Minibinder design against a NadR-like protein

The target is a NadR-like protein from Opitutae.

Target sequence: MTTEVPRIKRIVLTGAESTGKSTLAKSLSEHYRAPCSKEFAREYVHSVGRDLLAKDIEPIATGQLALEDAAAKKAQGIVIHDTNIVSTILYADYYFGEALDWANAIVPKRGYSLYLLCSPDIPWVADPGQRASSNARTSLHQLFTARMKKYDLPYQKISGSPANRFKQAIQAIDCCSVT

Starting binder: MSENLTPEERKAERRKKNLEPAVEAIKVILKMYEENKDGSDGLTAEDYAEIIYEALKVGLRDD

Folding the sequences together gives this model.
């Protein structure tokens, strides 16, 4: 008889801006009745009302990790992360040329079970407050994909209509194992 | 040219530099708590207090 506490599935919605990941994360959270952590950097940008500076990276990264862990602590099998620390690392490098080495070092130990990489196959529409252009969205998608491969992260690409993305996501989540 | 600061003055300047973005992070956390008071994100007030504590630790660093 095992005495181990059941592990949880940490499901990460990732990808460039304007790829529908937040909408999908919300739908998955409702479907599984799972806690959901939001993207801290997006909330931070809205709050400060200015362009980010290099000095903002550390508190954003720390806030992101703390928010993820608080949600995971409440999970009863599954937690949904609307992005994770990997996005913070990518954006720090992309926008500031900052290597966030301490954050990179902890990614393998965080127990992320599955990344759902949201493809940019939805027509790009300029959103108020979005920092990415159509070209930047494509470049960022390539960077997210390259990082998934470089660090051997467990990922599946999702694409298509909102309904198809939801169906793909559920199938992937139900089939994944706990990391 | 810049004056040499005492160790105490250098520490105070580093704390000021670190504190400003940490305060902004804490404001974000408080706003998230207010928006999710109905429990829609599955987090309690205690959870948000712990998140604030982590942000404050960053802001109080003197390096």

All structures here are computed, and every gain, loss or tie is likewise an estimate rather than a measurement.

Trial 1, A25W+G42Y, ranks lower than the starting design. In the binder's first helix, A25 rests against target F40 and Y44. Tryptophan keeps F40 and hydrogen-bonds to target T62 and the P59 backbone, while the loop tyrosine finds target R33, A34 and P35. However, binder E54 leaves target A66 and binder R61 loses its salt bridge to target E58, so the added bulk may disturb the fit elsewhere.

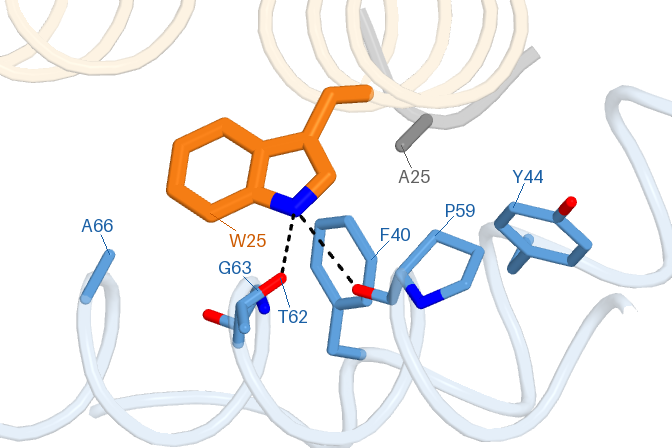
A25W near target F40, Y44, P59 and T62, with the old side chain gray, the new one orange and target residues blue. Only one of the repeated predictions is pictured each time, with dashes for its possible hydrogen bonds; the text goes by what most predictions agree on, which may be fewer bonds.

Trial 2, R61M, makes the modelled interaction much stronger. In the binder's tail, arginine's salt bridge to target E58 gives way to methionine lying against target W102, whose ring suits a flexible nonpolar chain. The binder also shifts: its P21, E24 and A25 gain target E58, P59 and T62 respectively, and its E24 leaves target Y44 and V48. The new placement may matter as much as the methionine itself. This becomes the best design so far.

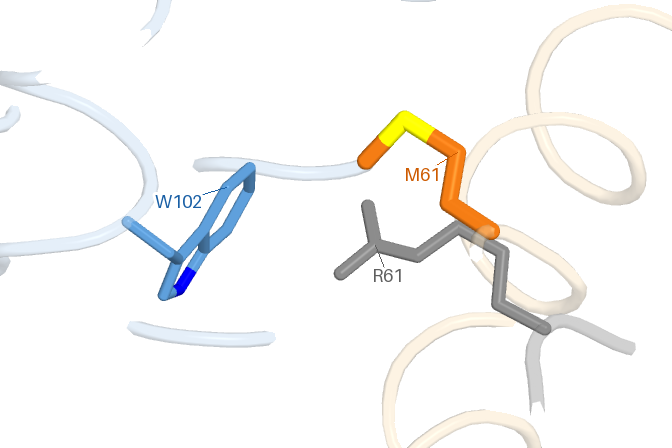
R61M beside target W102, with the old binder laid onto the new pose.

Trial 3, L43Y+M61I, ranks about level with the best design so far. In the binder's connecting loop, L43 only grazes target K74, whereas tyrosine lies against target K38, which also pairs with binder D41. Isoleucine fails to hold target W102. Gains and losses may cancel, and neither change is kept.

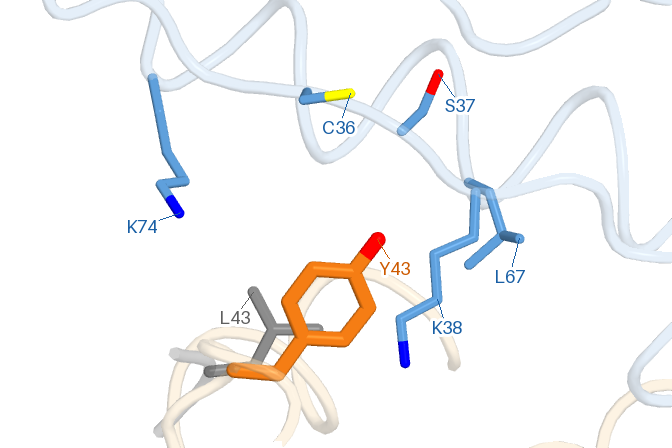
L43Y with target C36, S37, K38, L67 and K74.

Trial 4, A25Y+V28Y+K31N, is predicted to be severely damaging. These first-helix residues normally cover target F40, P59 and T62 (A25), the stretch from F40 to S47 (V28), and the S47 backbone (K31). The variant cannot be placed reliably, so its contacts are unknown. Tyrosines probably crowd a face where small side chains already reach the target, though no single change can be blamed.

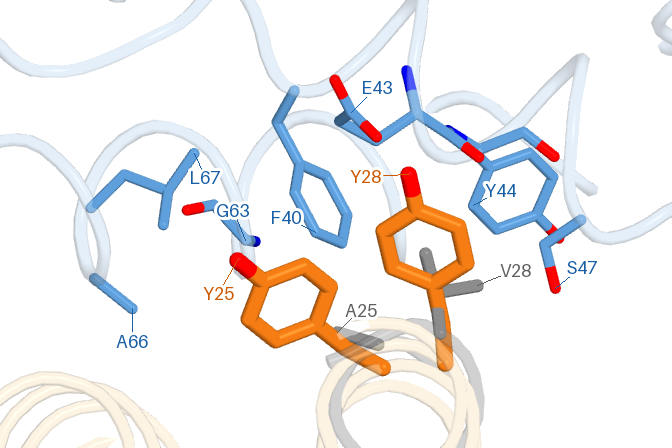
V28Y and A25Y near target F40, E43, Y44 and S47, with the variant laid onto the earlier pose.

With I29F+D47T+M61I, trial 5 comes out far behind in the prediction. Phenylalanine extends the first-helix contact with target F40 to G63, A66 and L67, but binder A25 loses target T62 and binder M32 loses F40. In the second helix, threonine reduces the salt bridge with target K74 to a hydrogen bond, and isoleucine again misses target W102. Since M61I was part of a neutral trial, suspicion falls more on the other changes.

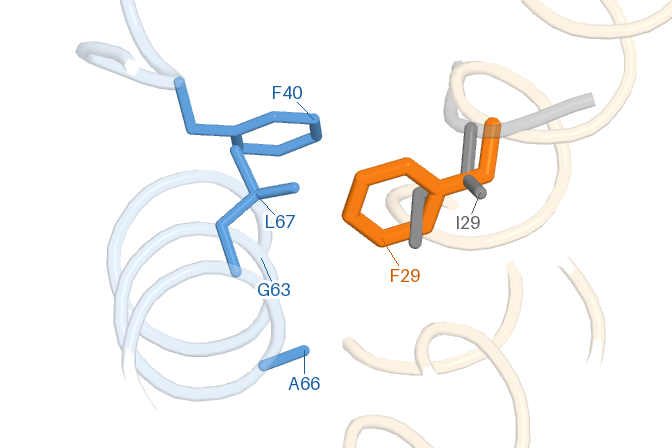
I29F among target F40, G63, A66 and L67.

In trial 6, A25W+V28S, the modelled interaction gets weaker. Tryptophan adds target G63 and a hydrogen bond to the P59 backbone, while serine keeps only target F40 and Y44 from valine's wider patch. The binder moves, and its P21 and E24 come off target P59. Both variants containing W25 lose ground, which suggests a preference for alanine, although neither tests it alone.

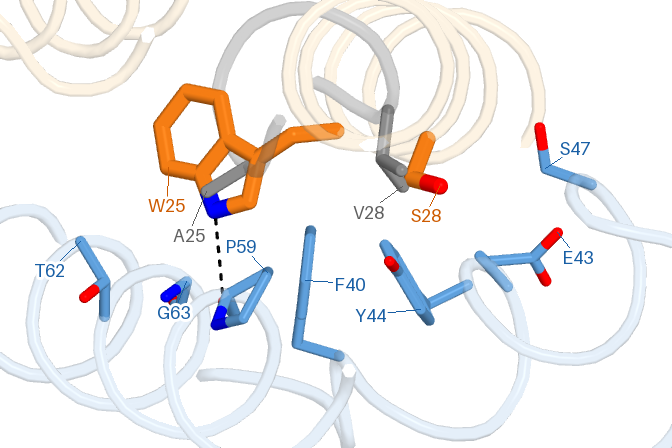
A25W and V28S with target F40, Y44, P59, T62 and their neighbours.

Trial 7, A55V, ranks lower. In the second helix, A55 sits just short of target T62 and A66. Valine reaches T62, but the binder shifts and gives up the first-helix contacts with target E58, P59 and T62 gained in trial 2. The apparent gap may be clearance that this placement needs.

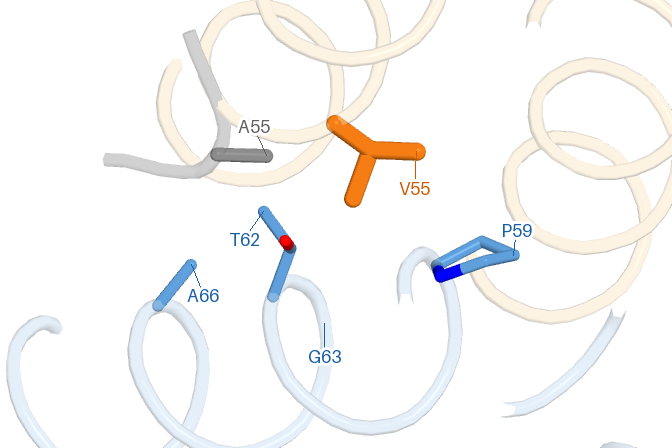
A55V facing target P59, T62, G63 and A66.

Trial 8, E54R, makes the modelled interaction much weaker. This second-helix glutamate lies on target A66 and A70 and pairs with K73, despite the nearby negative charge of target D69. Arginine pairs with D69 instead, but loses K73 and A70, and the first helix slips as in trial 7. Which partner a salt bridge uses seems to matter, perhaps because it sets the binder's position.

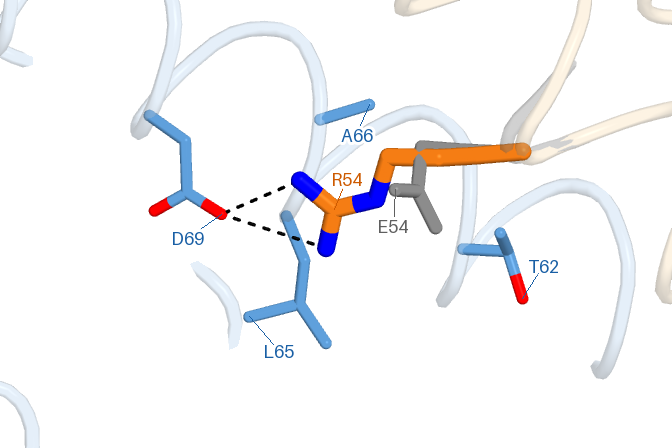
E54R near target T62, L65, A66 and D69, with the old binder laid onto the new pose.

Trial 9, P21Y+K31A+A55E, comes out behind in the prediction. On the first helix, tyrosine keeps proline's contact with target P59 but not E58, and alanine drops lysine's hydrogen bond to target S47. Glutamate at 55 reaches target T62 and the G63 backbone, yet binder A25 loses T62 and binder E50 and E54 leave target A70. Crowding at 55 is again plausible, though not isolated.

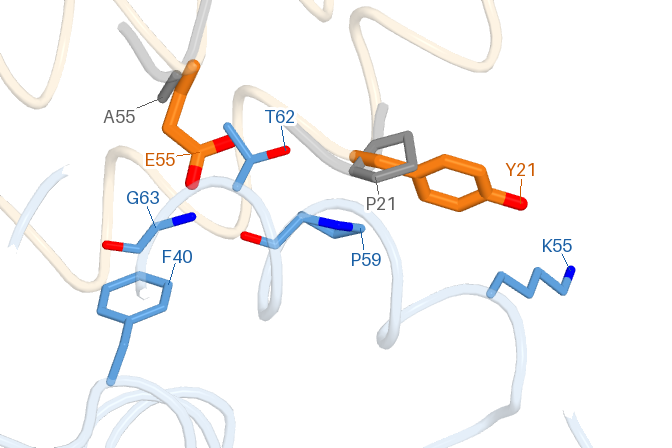
P21Y and A55E near target K55, P59, T62 and G63, with the old binder laid onto the new pose.

Trial 10, D47Y+I51T+E54T, is predicted to be damaging. All lie on the second helix. Tyrosine lies along target A70 and K74 but cannot keep aspartate's salt bridge, T51 no longer reaches target A70, and T54 loses both A70 and the bridge to target K73. Together they remove charge pairing and nonpolar cover, which probably explains the decline.

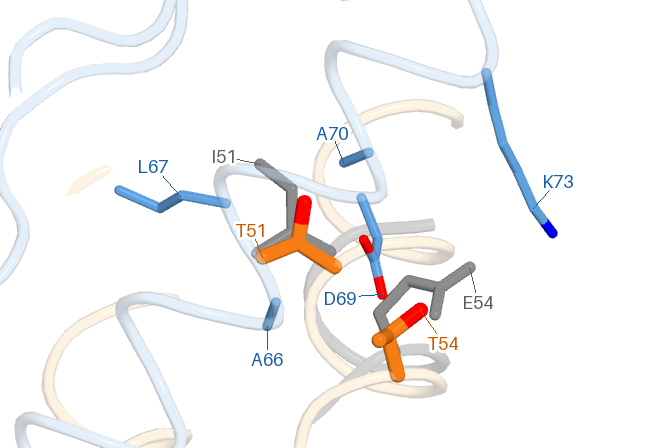
E54T and I51T opposite target A66, L67, D69, A70 and K73.

Trial 11, V28L+A55P, ranks far lower. Leucine touches the same target residues as valine, namely F40, E43, Y44 and S47. Proline reaches target P59 where alanine was near T62 and A66, and the binder slides out of its trial 2 placement. Proline lacks the backbone NH that a helix needs, making it the likelier culprit.

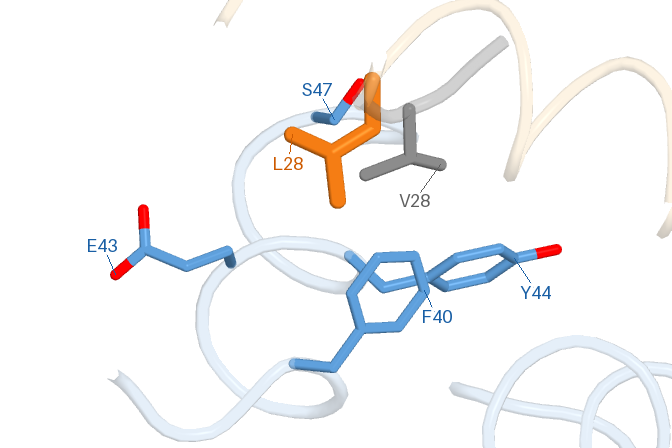
V28L against target F40, E43, Y44 and S47.

Trial 12, E24K, is predicted to be tolerated, with no real gain or loss. Either first-helix side chain rests on target P59, so the contact probably depends on the carbon stem more than the charge. E24 stays.

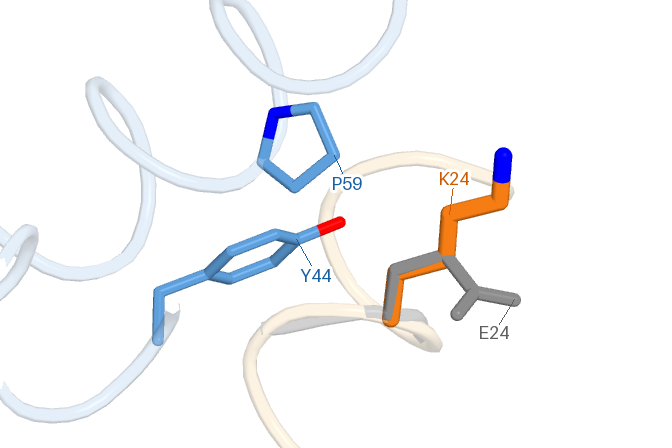
E24K beside target Y44 and P59.

With A22Y in trial 13, the modelled interaction gets much weaker. This first-helix alanine only brushes target T62. Tyrosine presses on target P59, and the binder moves so that its E20 pairs with target R50 and K55, while its P21, E24 and A25 lose target E58, P59 and T62. The ring seems to act as a wedge, and the new salt bridges do not compensate.

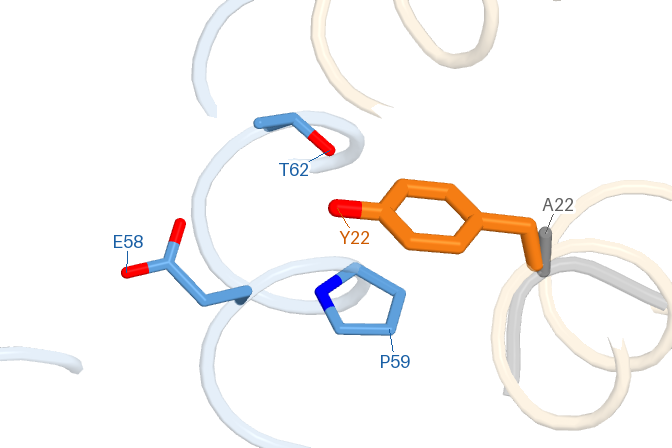
A22Y near target E58, P59 and T62, with the old binder laid onto the new pose.

Trial 14, A25Q+I29V+M32R, falls far behind in the prediction. Each change replaces a first-helix residue touching target F40, and no dependable complex emerges. Surrounding that aromatic ring with polar groups and a shorter side chain probably spoils the nonpolar patch.

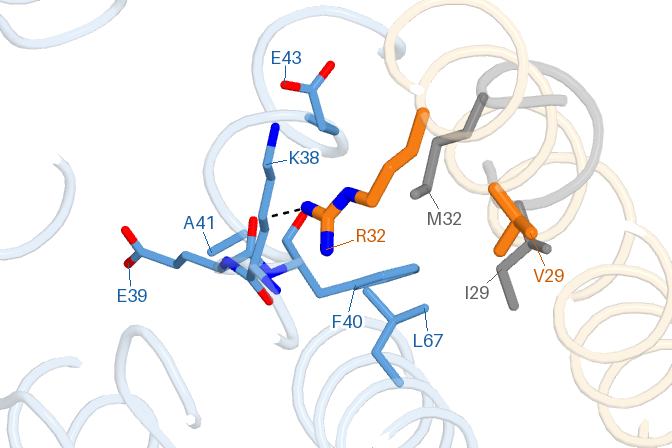
M32R and I29V near target K38, F40, E43 and L67.

Trial 15, E35Q+M61R, is predicted to be advantageous. Late in the first helix, glutamine gives up glutamate's hydrogen bond to target H46 and finds no lasting partner. The restored arginine now lies on target W102 as methionine did, suggesting that the gain in trial 2 owed more to placement than to removing arginine. Less negative charge near target E43 could help, but the contacts do not settle the cause. Both changes enter the best design so far.

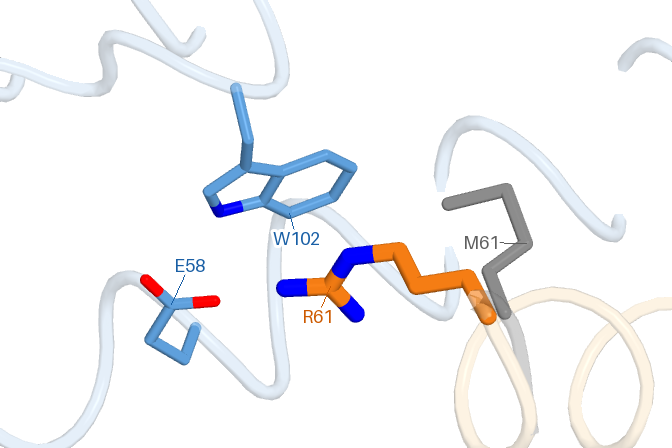
M61R with target E58 and W102.

Trial 16, P21N+V23I+K31Q, ranks higher, and all its changes are carried forward. Along the first helix, asparagine keeps proline's contacts with target E58 and P59, glutamine hydrogen-bonds to target S47 as lysine did, and position 23 stays off the interface. These unchanged contacts do not explain the gain, though removing a proline might steady the helix.

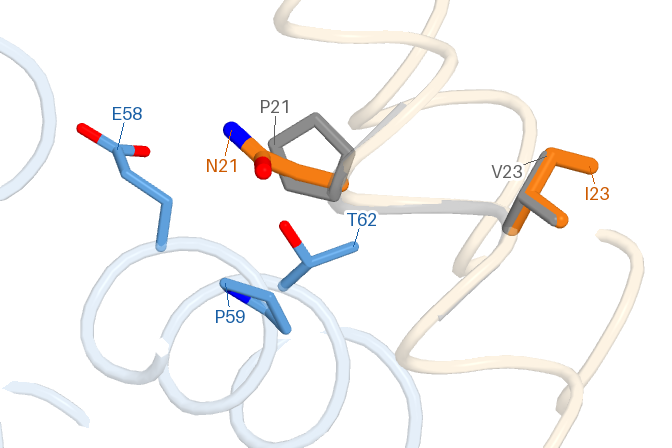
P21N and V23I near target E58, P59 and T62.

Trial 17, M32W+G42R+A55K, is predicted to be heavily damaging and yields no trustworthy placement. Binder M32 had fitted against target F40 and E43, loop G42 had no regular partner, and A55 had little room beside target T62. Every change adds bulk, so crowding is plausible but cannot be assigned to any one of them.

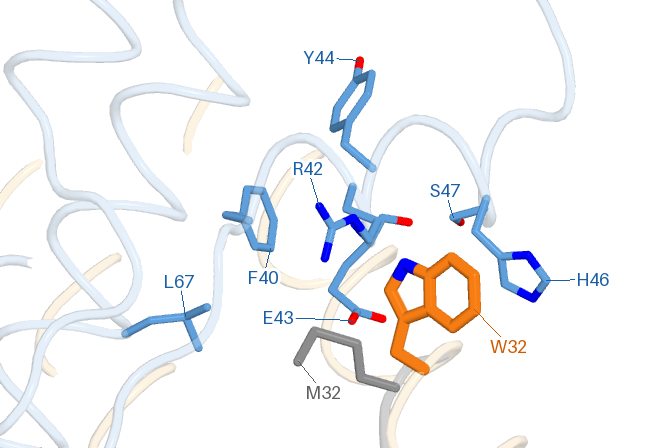
M32W near target F40, E43, Y44 and H46, with the variant laid onto the earlier pose.

Trial 18, I29W+A55L, ranks far lower. Tryptophan keeps target F40 and adds L67, and leucine now presses on target T62 and A66. Meanwhile binder A25 loses T62 and binder V28 loses target F40 and E43. The larger side chains appear to prop the first helix away from its seat.

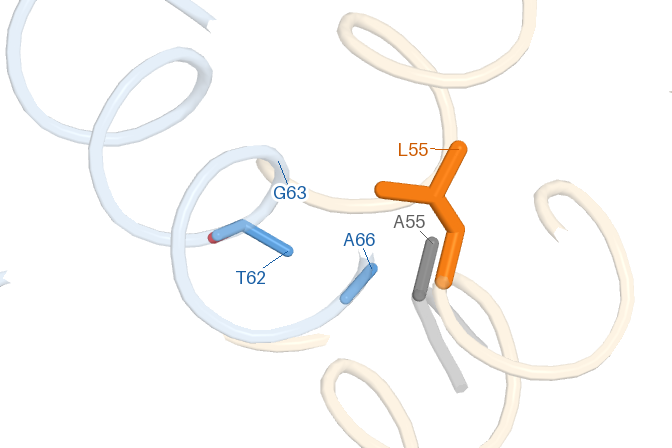
A55L against target T62, G63 and A66.

The best design overall comes from trial 16 and ranks far above the start, with a confidently predicted interface. It carries P21N+V23I+K31Q+E35Q. Position 61 is arginine again, now both lying on target W102 and pairing with target E58.

Final binder: MSENLTPEERKAERRKKNLENAIEAIKVILQMYEQNKDGSDGLTAEDYAEIIYEALKVGLRDD

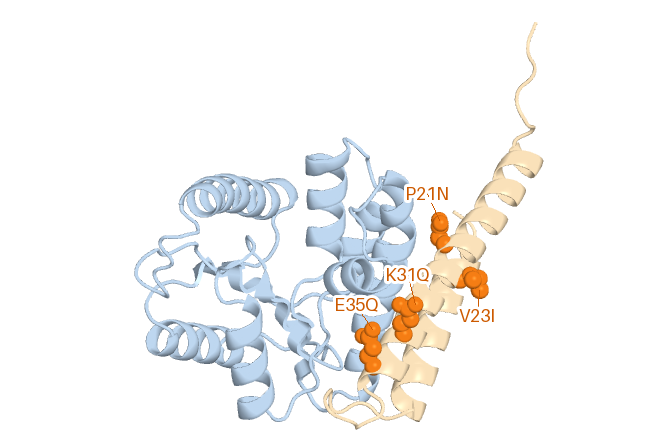
The final complex, with the target pale blue, the binder pale orange and side chains that differ from the start as orange spheres.

The predictions favor a close nonpolar fit around target F40, supplied by binder A25, V28, I29 and M32, with binder I51 on target A66, L67 and A70 and binder V58 on target T62, L65 and W102. Around that core, they favor acidic side chains at binder 47, 50 and 54 facing target K73 and K74, a hydrogen bond from binder 31 to target S47, and a long methionine or arginine at binder 61 reaching target W102. Binder N21 and E24 rest on target P59, and position 24 accepts either charge.

The predictions also favor keeping binder 22, 25 and 55 small. Avoid aromatic bulk at binder 25, 28, 29 and 32, although that evidence comes from combined changes, and avoid arginine at binder 54. On this target, a larger side chain often gains a local contact while the first helix loses its place against target P59 or T62.